A nanobody against a Sulfurovum FeoA-like protein

The starting design is a 120-residue nanobody whose three binding loops, CDR1 to CDR3, rest mainly against the strands of its target, a ferrous iron transporter FeoA-like domain-containing protein from an unclassified Sulfurovum. Every structure and outcome here is computed, and nothing has been measured at the bench.

Target sequence: MLLNELDENTKAVITSINAGRELKSRLYSFGLTKGKEFKVKRYSLNKNVVEIEVDRSLVGLRRGESEKIEVEIIS

Starting nanobody: QVQLQESGGGLVQPGGSLRLSCAASGSDFSAYRFGWYRQDPGKGRELVALITVKGDAIYAGSVKGRFTISRDNAKNTVYLEMSSLKPEDTAVYYCNAHDTKKKRPEDQFWGQGTQVTVSS

Residues are numbered sequentially along each chain, not by an antibody scheme. The binder's Arg33, in CDR1, lies against the target's Glu72, forms a salt bridge with it and hydrogen-bonds to the backbone of target Ile73. Framework Tyr37 hydrogen-bonds to the backbone of target Ile74. In CDR2, Leu50 meets the target's Glu72, Thr52 its Thr15, and Ile58 its Thr15, Lys34 and Gly35. In CDR3, His98 touches the target's Ile73, Pro105 its Ile73 and Ser75, and Lys103 its Met1.

Each step makes substitutions in the incumbent, the best design so far, and is judged against it.

1. Q: Is T52E a gain or a loss for binding? A: A large predicted loss. In CDR2, Thr52 rests against the target's Thr15, but with glutamate there the nanobody cannot be placed reliably. Plausibly the longer side chain is crowded, and its negative charge is unwelcome near the target's Glu72. The starting design remains the incumbent.

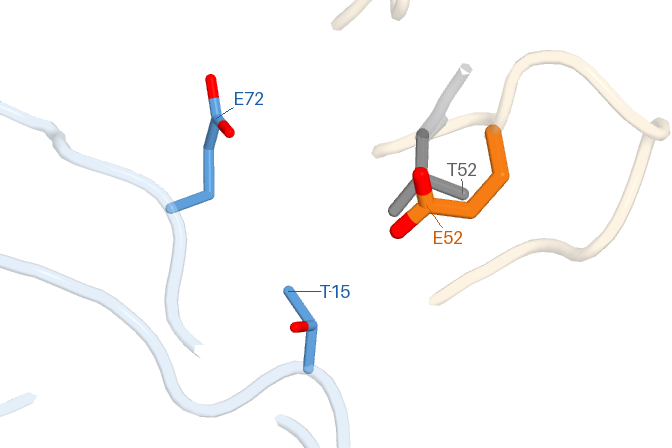
T52E beside target Thr15 and Glu72, with the old side chain gray, the new one orange and target residues blue. Each close-up shows one of several predicted models, with close polar atoms joined by dashes; some don't hold up in repeat predictions, and the text doesn't count them.

2. Q: What verdict would you give R33K with I58L? A: Very unfavourable; predicted binding falls sharply. Arg33 holds the target's Glu72 and Ile73 backbone, while Ile58 covers its Thr15, Lys34 and Gly35. The variant has no dependable pose. Both substitutions look conservative, yet lysine offers fewer hydrogen-bond donors and leucine branches at a different carbon. Either could be responsible, and neither is kept.

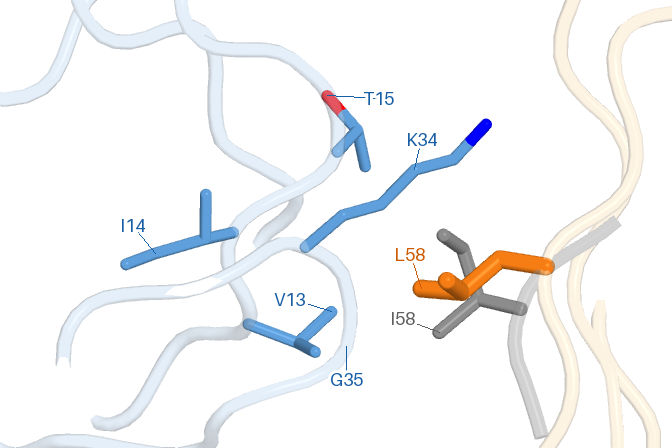
I58L with target Val13, Ile14, Thr15, Lys34 and Gly35.

3. Q: Would dropping I58E with P105F mean missing a better binder? A: No, drop it; computed binding is far worse. A charge replaces the hydrocarbon lying over the target's Thr15, Lys34 and Gly35, and a bulky ring replaces the CDR3 proline against its Ile73 and Ser75. No trustworthy arrangement emerges. Burying a carboxylate or reshaping the loop could each be costly.

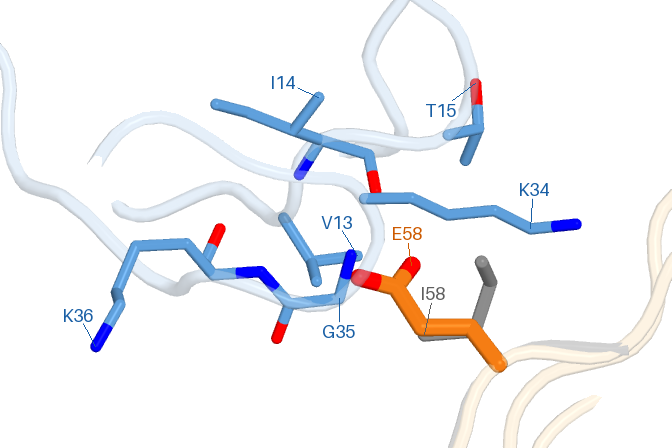
I58E, laid onto the earlier design's pose, with target Val13 to Thr15 and Lys34 to Lys36.

4. Q: Does T100S with K103R impair binding? A: No; predicted binding stays about the same. In CDR3, Thr100 only grazes the target's Glu72, whereas serine hydrogen-bonds to it. Arg103 keeps lysine's contact with target Met1 and adds a salt bridge to Asp7, and the binder's Tyr37 settles against target Ile74. Extra polar contacts may simply repay the cost of displacing water. The incumbent stays.

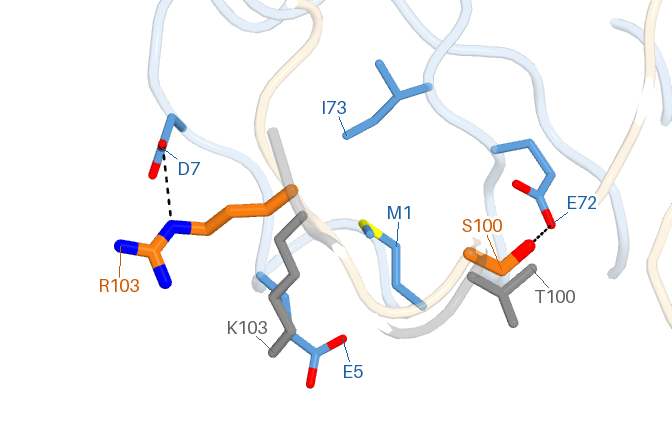
K103R and T100S with target Met1, Glu5, Asp7, Glu72 and Ile73.

5. Q: Is V53S with K102S worth pursuing? A: Yes, it is predicted to bind better. Position 53, in CDR2, makes no lasting target contact as valine or serine. In CDR3, Lys102 makes none either, and Ser102 merely brushes the target's Met1 and Ile73. The binder's Arg33 even loses its salt bridge to target Glu72, so the contacts do not explain the gain. Both serines enter the incumbent.

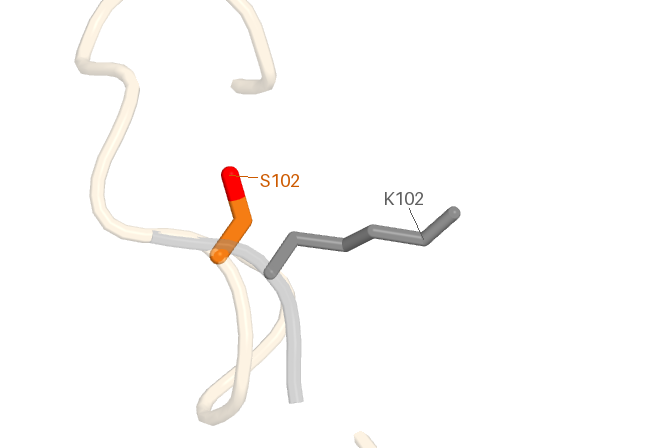
K102S, with no target residue close enough to be drawn.

6. Q: Can I order R33Y with T52P without worrying about losing binding? A: No, binding is expected to drop. Tyr33 reproduces arginine's contacts with the target's Glu72 and Ile73 backbone, and Pro52 touches Glu72 as well as Thr15. Elsewhere, the binder's Tyr37 shifts its backbone hydrogen bond from target Ile74 to Ser75, Leu47 meets target Ile74, and Pro105 leaves target Ile73. This suggests a slip along the strand, and the pair is set aside.

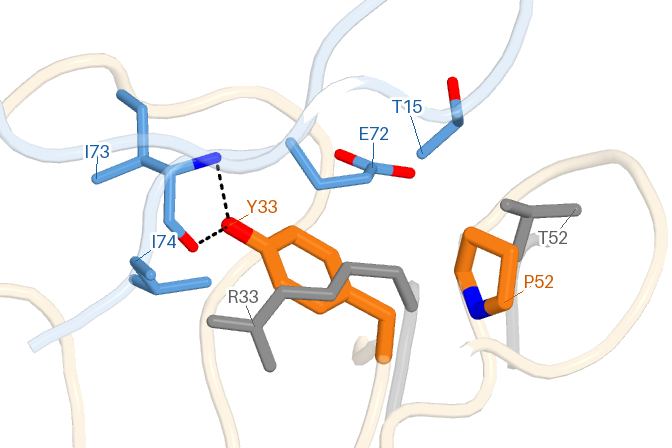
R33Y and T52P with target Thr15, Glu72, Ile73 and Ile74.

7. Q: In your view, is R33D with I58L a gain or a loss? A: A heavy loss, by prediction. The complex becomes too uncertain to read new contacts. Aspartate is probably too short to reach the target's Ile73 backbone as Arg33 does, and it brings like charge toward Glu72. Leu58 again replaces the isoleucine over target Thr15, Lys34 and Gly35, so blame cannot be divided. The incumbent stands.

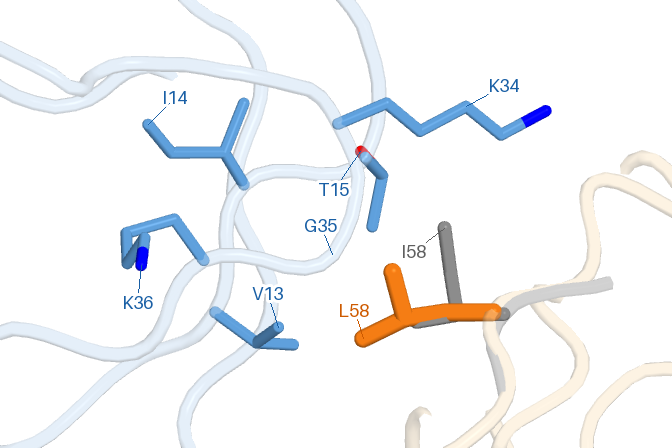
I58L, laid onto the earlier design's pose, with target Val13 to Thr15 and Lys34 to Lys36.

8. Q: What is your verdict on I58V? A: Favourable; modelled binding goes up. Valine retains isoleucine's contacts with the target's Thr15, Lys34 and Gly35 and adds Val13. Framework Leu47 also reaches target Val13, although the binder's Lys103 lets go of Met1. Valine keeps the branch next to the backbone but is one carbon smaller, which probably lets CDR2 sit closer. Val58 is carried forward.

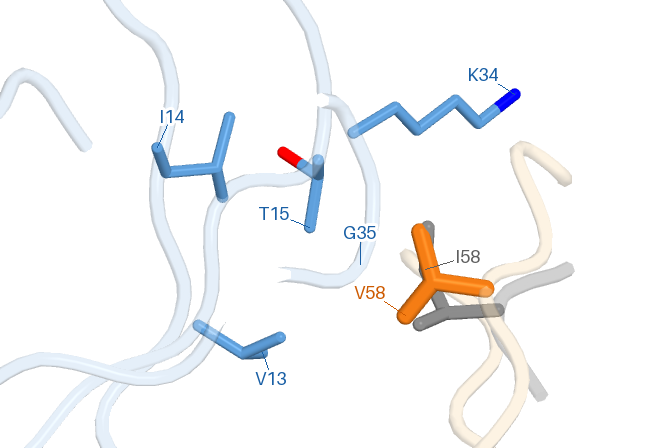
I58V with target Val13, Ile14, Thr15, Lys34 and Gly35.

9. Q: If V58I with S102E leaves the panel, is a better binder missed? A: No; predicted binding declines. Restoring isoleucine removes the contacts that binder positions 58 and 47 make with the target's Val13. Glu102, like serine, only skims target Met1 and Ile73. Undoing the previous step is the likely explanation, though glutamate may contribute. Val58 and Ser102 stay.

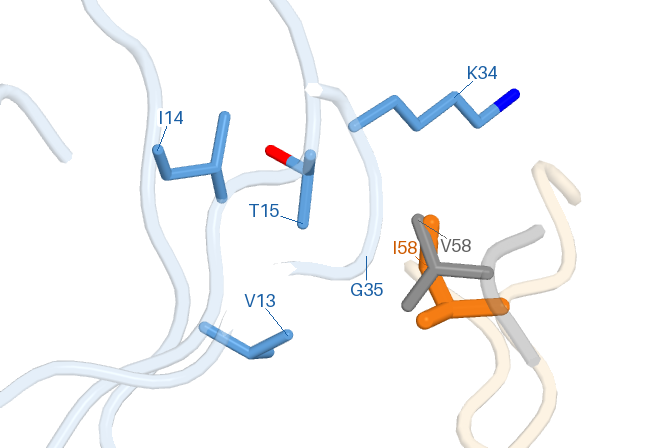
V58I with target Val13, Ile14, Thr15, Lys34 and Gly35.

10. Q: Is binding impaired by R33K with K103T? A: Yes, severely, according to the prediction. Lys33 keeps arginine's contacts with the target's Glu72 and Ile73 backbone. Lys103 in the incumbent forms a salt bridge to target Asp7, which threonine trades for a touch on Met1. The binder's Tyr37 again moves its hydrogen bond from target Ile74 to Ser75, and Trp110 meets Ser75 as Pro105 leaves it. The lost charge pair and the shift may both matter; neither substitution is retained.

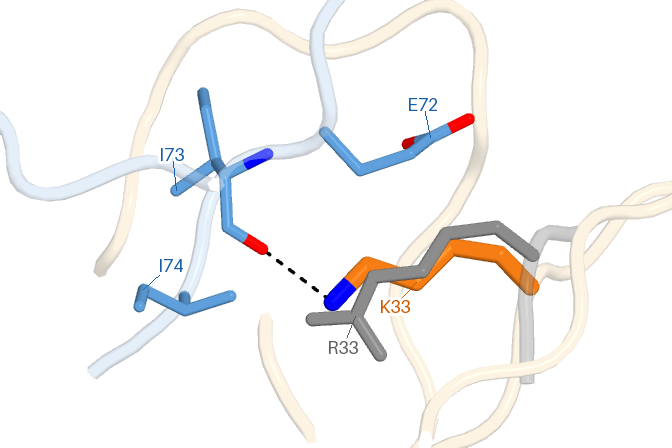
R33K with target Glu72, Ile73 and Ile74.

11. Q: Does R33M with A57N merit pursuit? A: No, its computed binding is much worse, and its placement is unreliable. Methionine has length, but its side chain cannot donate hydrogen bonds as Arg33 can beside the target's Glu72 and Ile73. In CDR2, Ala57 hydrogen-bonds through its backbone to target Lys34, a geometry asparagine might disturb. The incumbent is unchanged.

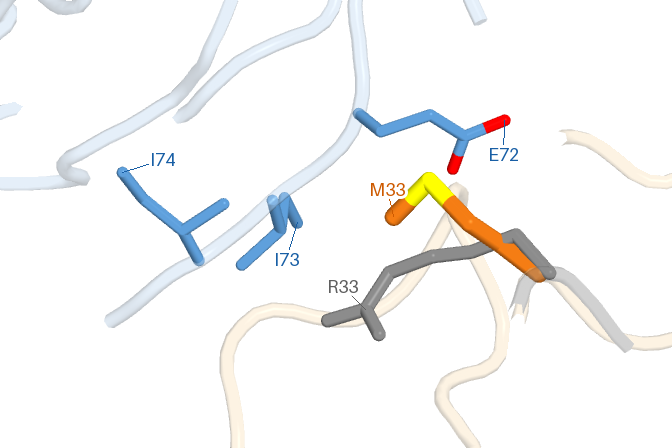
R33M, laid onto the earlier design's pose, with target Glu72, Ile73 and Ile74.

12. Q: Can I order T52K and count on keeping binding? A: No, the prediction is for weaker binding. Thr52 now touches both Thr15 and Glu72 of the target. Lysine keeps these contacts and adds a hydrogen bond to Thr15 and a salt bridge to Glu70. However, the binder's Lys54 loses its own bridge to Glu70. The new lysine seems to displace a neighbour, while fitting a long chain where a compact one serves. Thr52 stays.

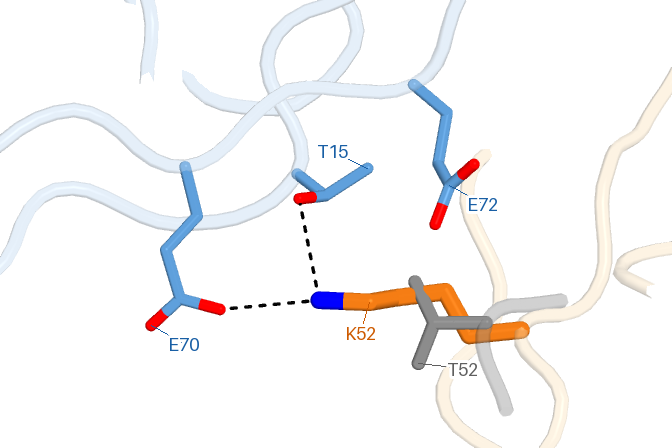
T52K with target Thr15, Glu70 and Glu72.

13. Q: Would you call P105M a gain or a loss? A: A modelled loss. Methionine touches the target's Ile73 and Ser75 just as proline does, so the contacts offer no explanation. Proline's ring restricts the backbone, and one inference is that it holds CDR3 in a useful shape. Pro105 remains.

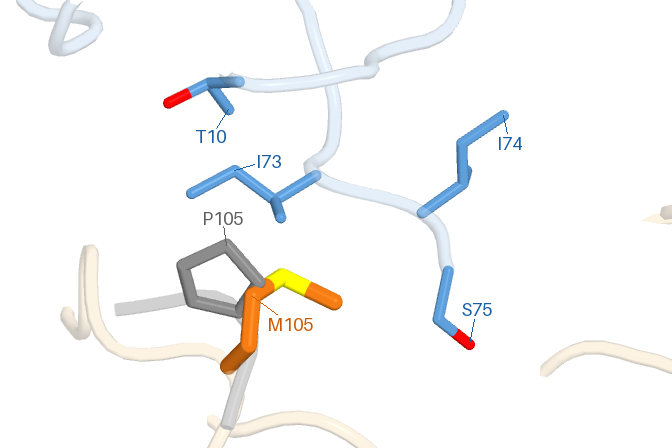
P105M with target Thr10, Ile73, Ile74 and Ser75.

14. Q: What verdict does L50Y with T52H earn? A: Strongly unfavourable; predicted binding plunges. Leu50 and Thr52 both lie against the target's Glu72, with Thr52 also on Thr15. With two aromatic rings in their place, no credible pose is found. This part of CDR2 probably lacks the room, though neither ring is tested alone. The pair is discarded.

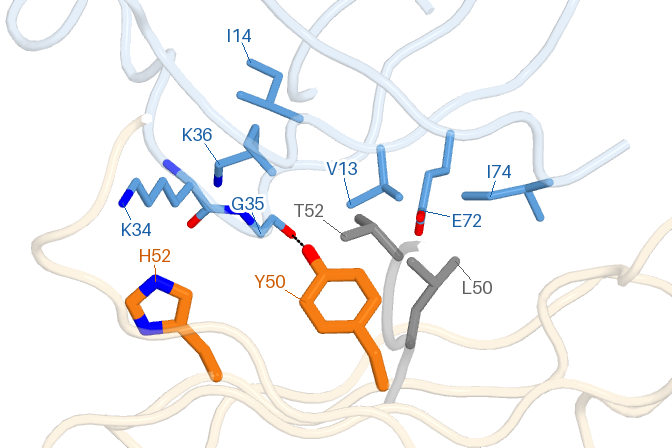
L50Y and T52H with target Val13, Ile14, Lys34 to Lys36, Glu72 and Ile74.

15. Q: Would leaving out T100S with Q108M mean passing over a better binder? A: Yes, keep it; it is predicted to bind better. In CDR3, Ser100 turns threonine's glancing contact with the target's Met1 and Glu72 into a hydrogen bond to Glu72. Gln108 hardly reaches target Ile74 and Ser75, whereas methionine nestles against Ile73 and Ile74, a natural hydrophobic match. T100S also appears in the neutral step 4, which hints at methionine's importance without isolating it. Both join the incumbent.

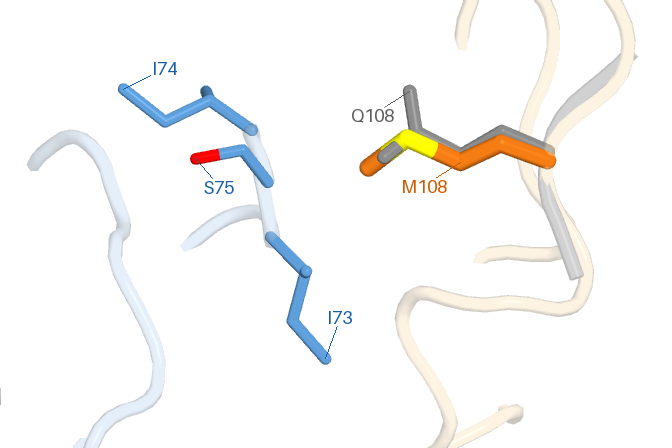
Q108M with target Ile73, Ile74 and Ser75.

16. Q: Does R33W with S102G harm binding? A: Yes, predicted binding suffers greatly, and the pose is left in doubt. Tryptophan puts a broad, rigid ring where arginine meets the target's Glu72 and Ile73 backbone. Glycine removes serine's light touch on target Met1 and Ile73 and may loosen CDR3. Arginine has more contact to lose, but the effects cannot be separated. Neither is adopted.

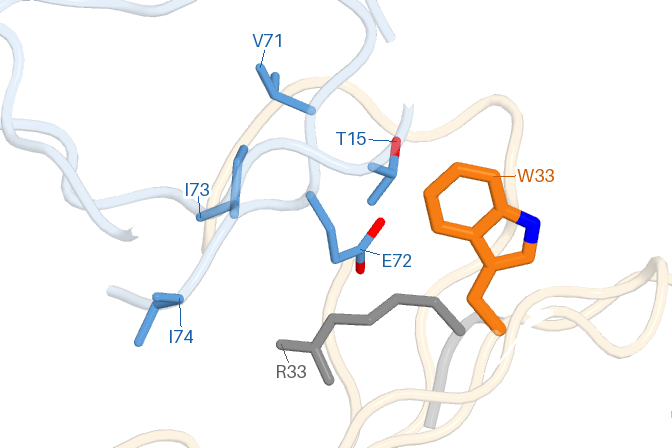
R33W with target Thr15 and Val71 to Ile74.

17. Q: Is Y59W with S100Y worth taking further? A: No, it is expected to bind worse. In CDR2, position 59 only grazes the target's Gly35 with either ring. Tyr100 gives up serine's hydrogen bond to target Glu72 for faint contact with Met1 and Glu72. That lost bond is the clearest candidate, since tyrosine carries its hydroxyl much farther from the backbone. The incumbent holds.

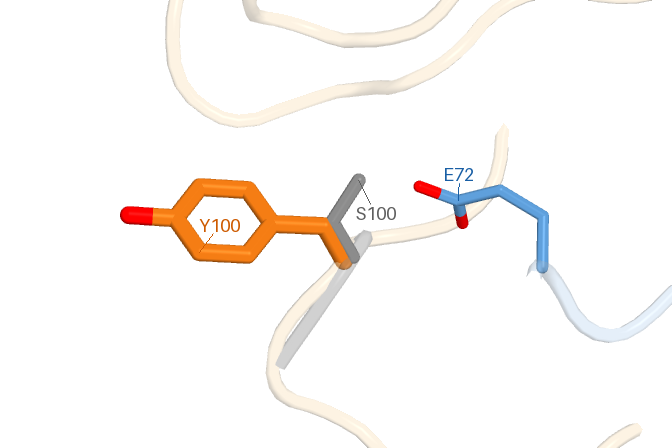
S100Y with target Glu72.

18. Q: Can I order T52E on the present incumbent without fear for binding? A: No, a steep drop is predicted. Threonine sits against the target's Thr15 and Glu72, and glutamate again leaves no reliable pose. The intervening gains do not rescue it. Extra length probably hurts, as with lysine, and repulsion from target Glu70 and Glu72 could explain why glutamate fares worse. Thr52 is kept.

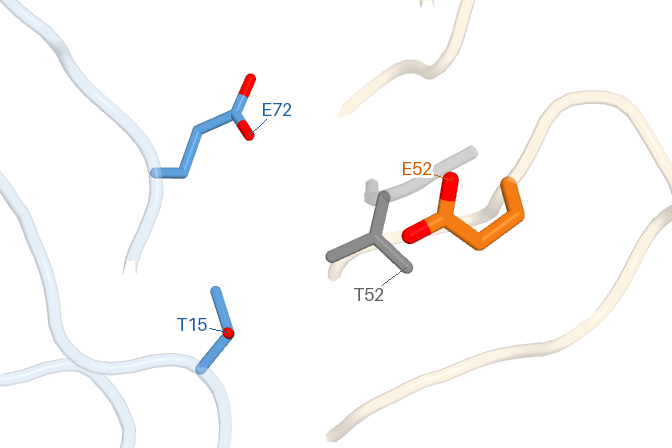
T52E with target Thr15 and Glu72.

The best design overall comes from step 15 and carries V53S, I58V, T100S, K102S and Q108M. It is predicted to bind far better than the start, and its interface is modelled with confidence.

Final nanobody: QVQLQESGGGLVQPGGSLRLSCAASGSDFSAYRFGWYRQDPGKGRELVALITSKGDAVYAGSVKGRFTISRDNAKNTVYLEMSSLKPEDTAVYYCNAHDSKSKRPEDMFWGQGTQVTVSS

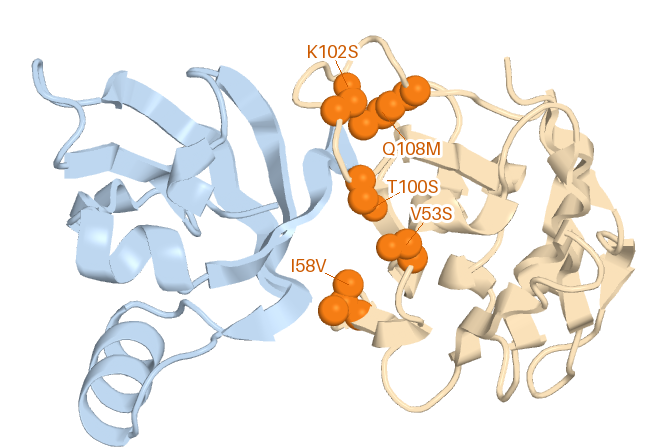
The whole final complex, with the target pale blue, the binder pale orange and side chains that differ from the start as orange spheres.

What does this target want? The predictions favor a binder that follows its strand from Glu70 to Ser75. Around target Glu72, that means Arg33, compact Leu50 and Thr52, and a short hydrogen-bonding Ser100, with Lys54 pairing with target Glu70. Arg33 and Tyr37 hydrogen-bond to the backbone of target Ile73 and Ile74, while His98, Pro105 and Met108 supply ring and hydrophobic surface along Ile73 to Ser75. The neighbouring patch of target Val13, Thr15, Lys34 and Gly35 favors a small, branched Val58, with Leu47 alongside. The serines at binder positions 53 and 102 arrive together, and their benefit remains unexplained.

The predictions argue against long or charged side chains at binder position 52, especially glutamate, against methionine in place of Pro105, and against anything larger than valine at 58. With less certainty, because these substitutions always come in pairs, they also discourage replacing Arg33 or putting aromatic rings at 50, 52 or 100. Close fit appears to matter more here than simply adding another salt bridge.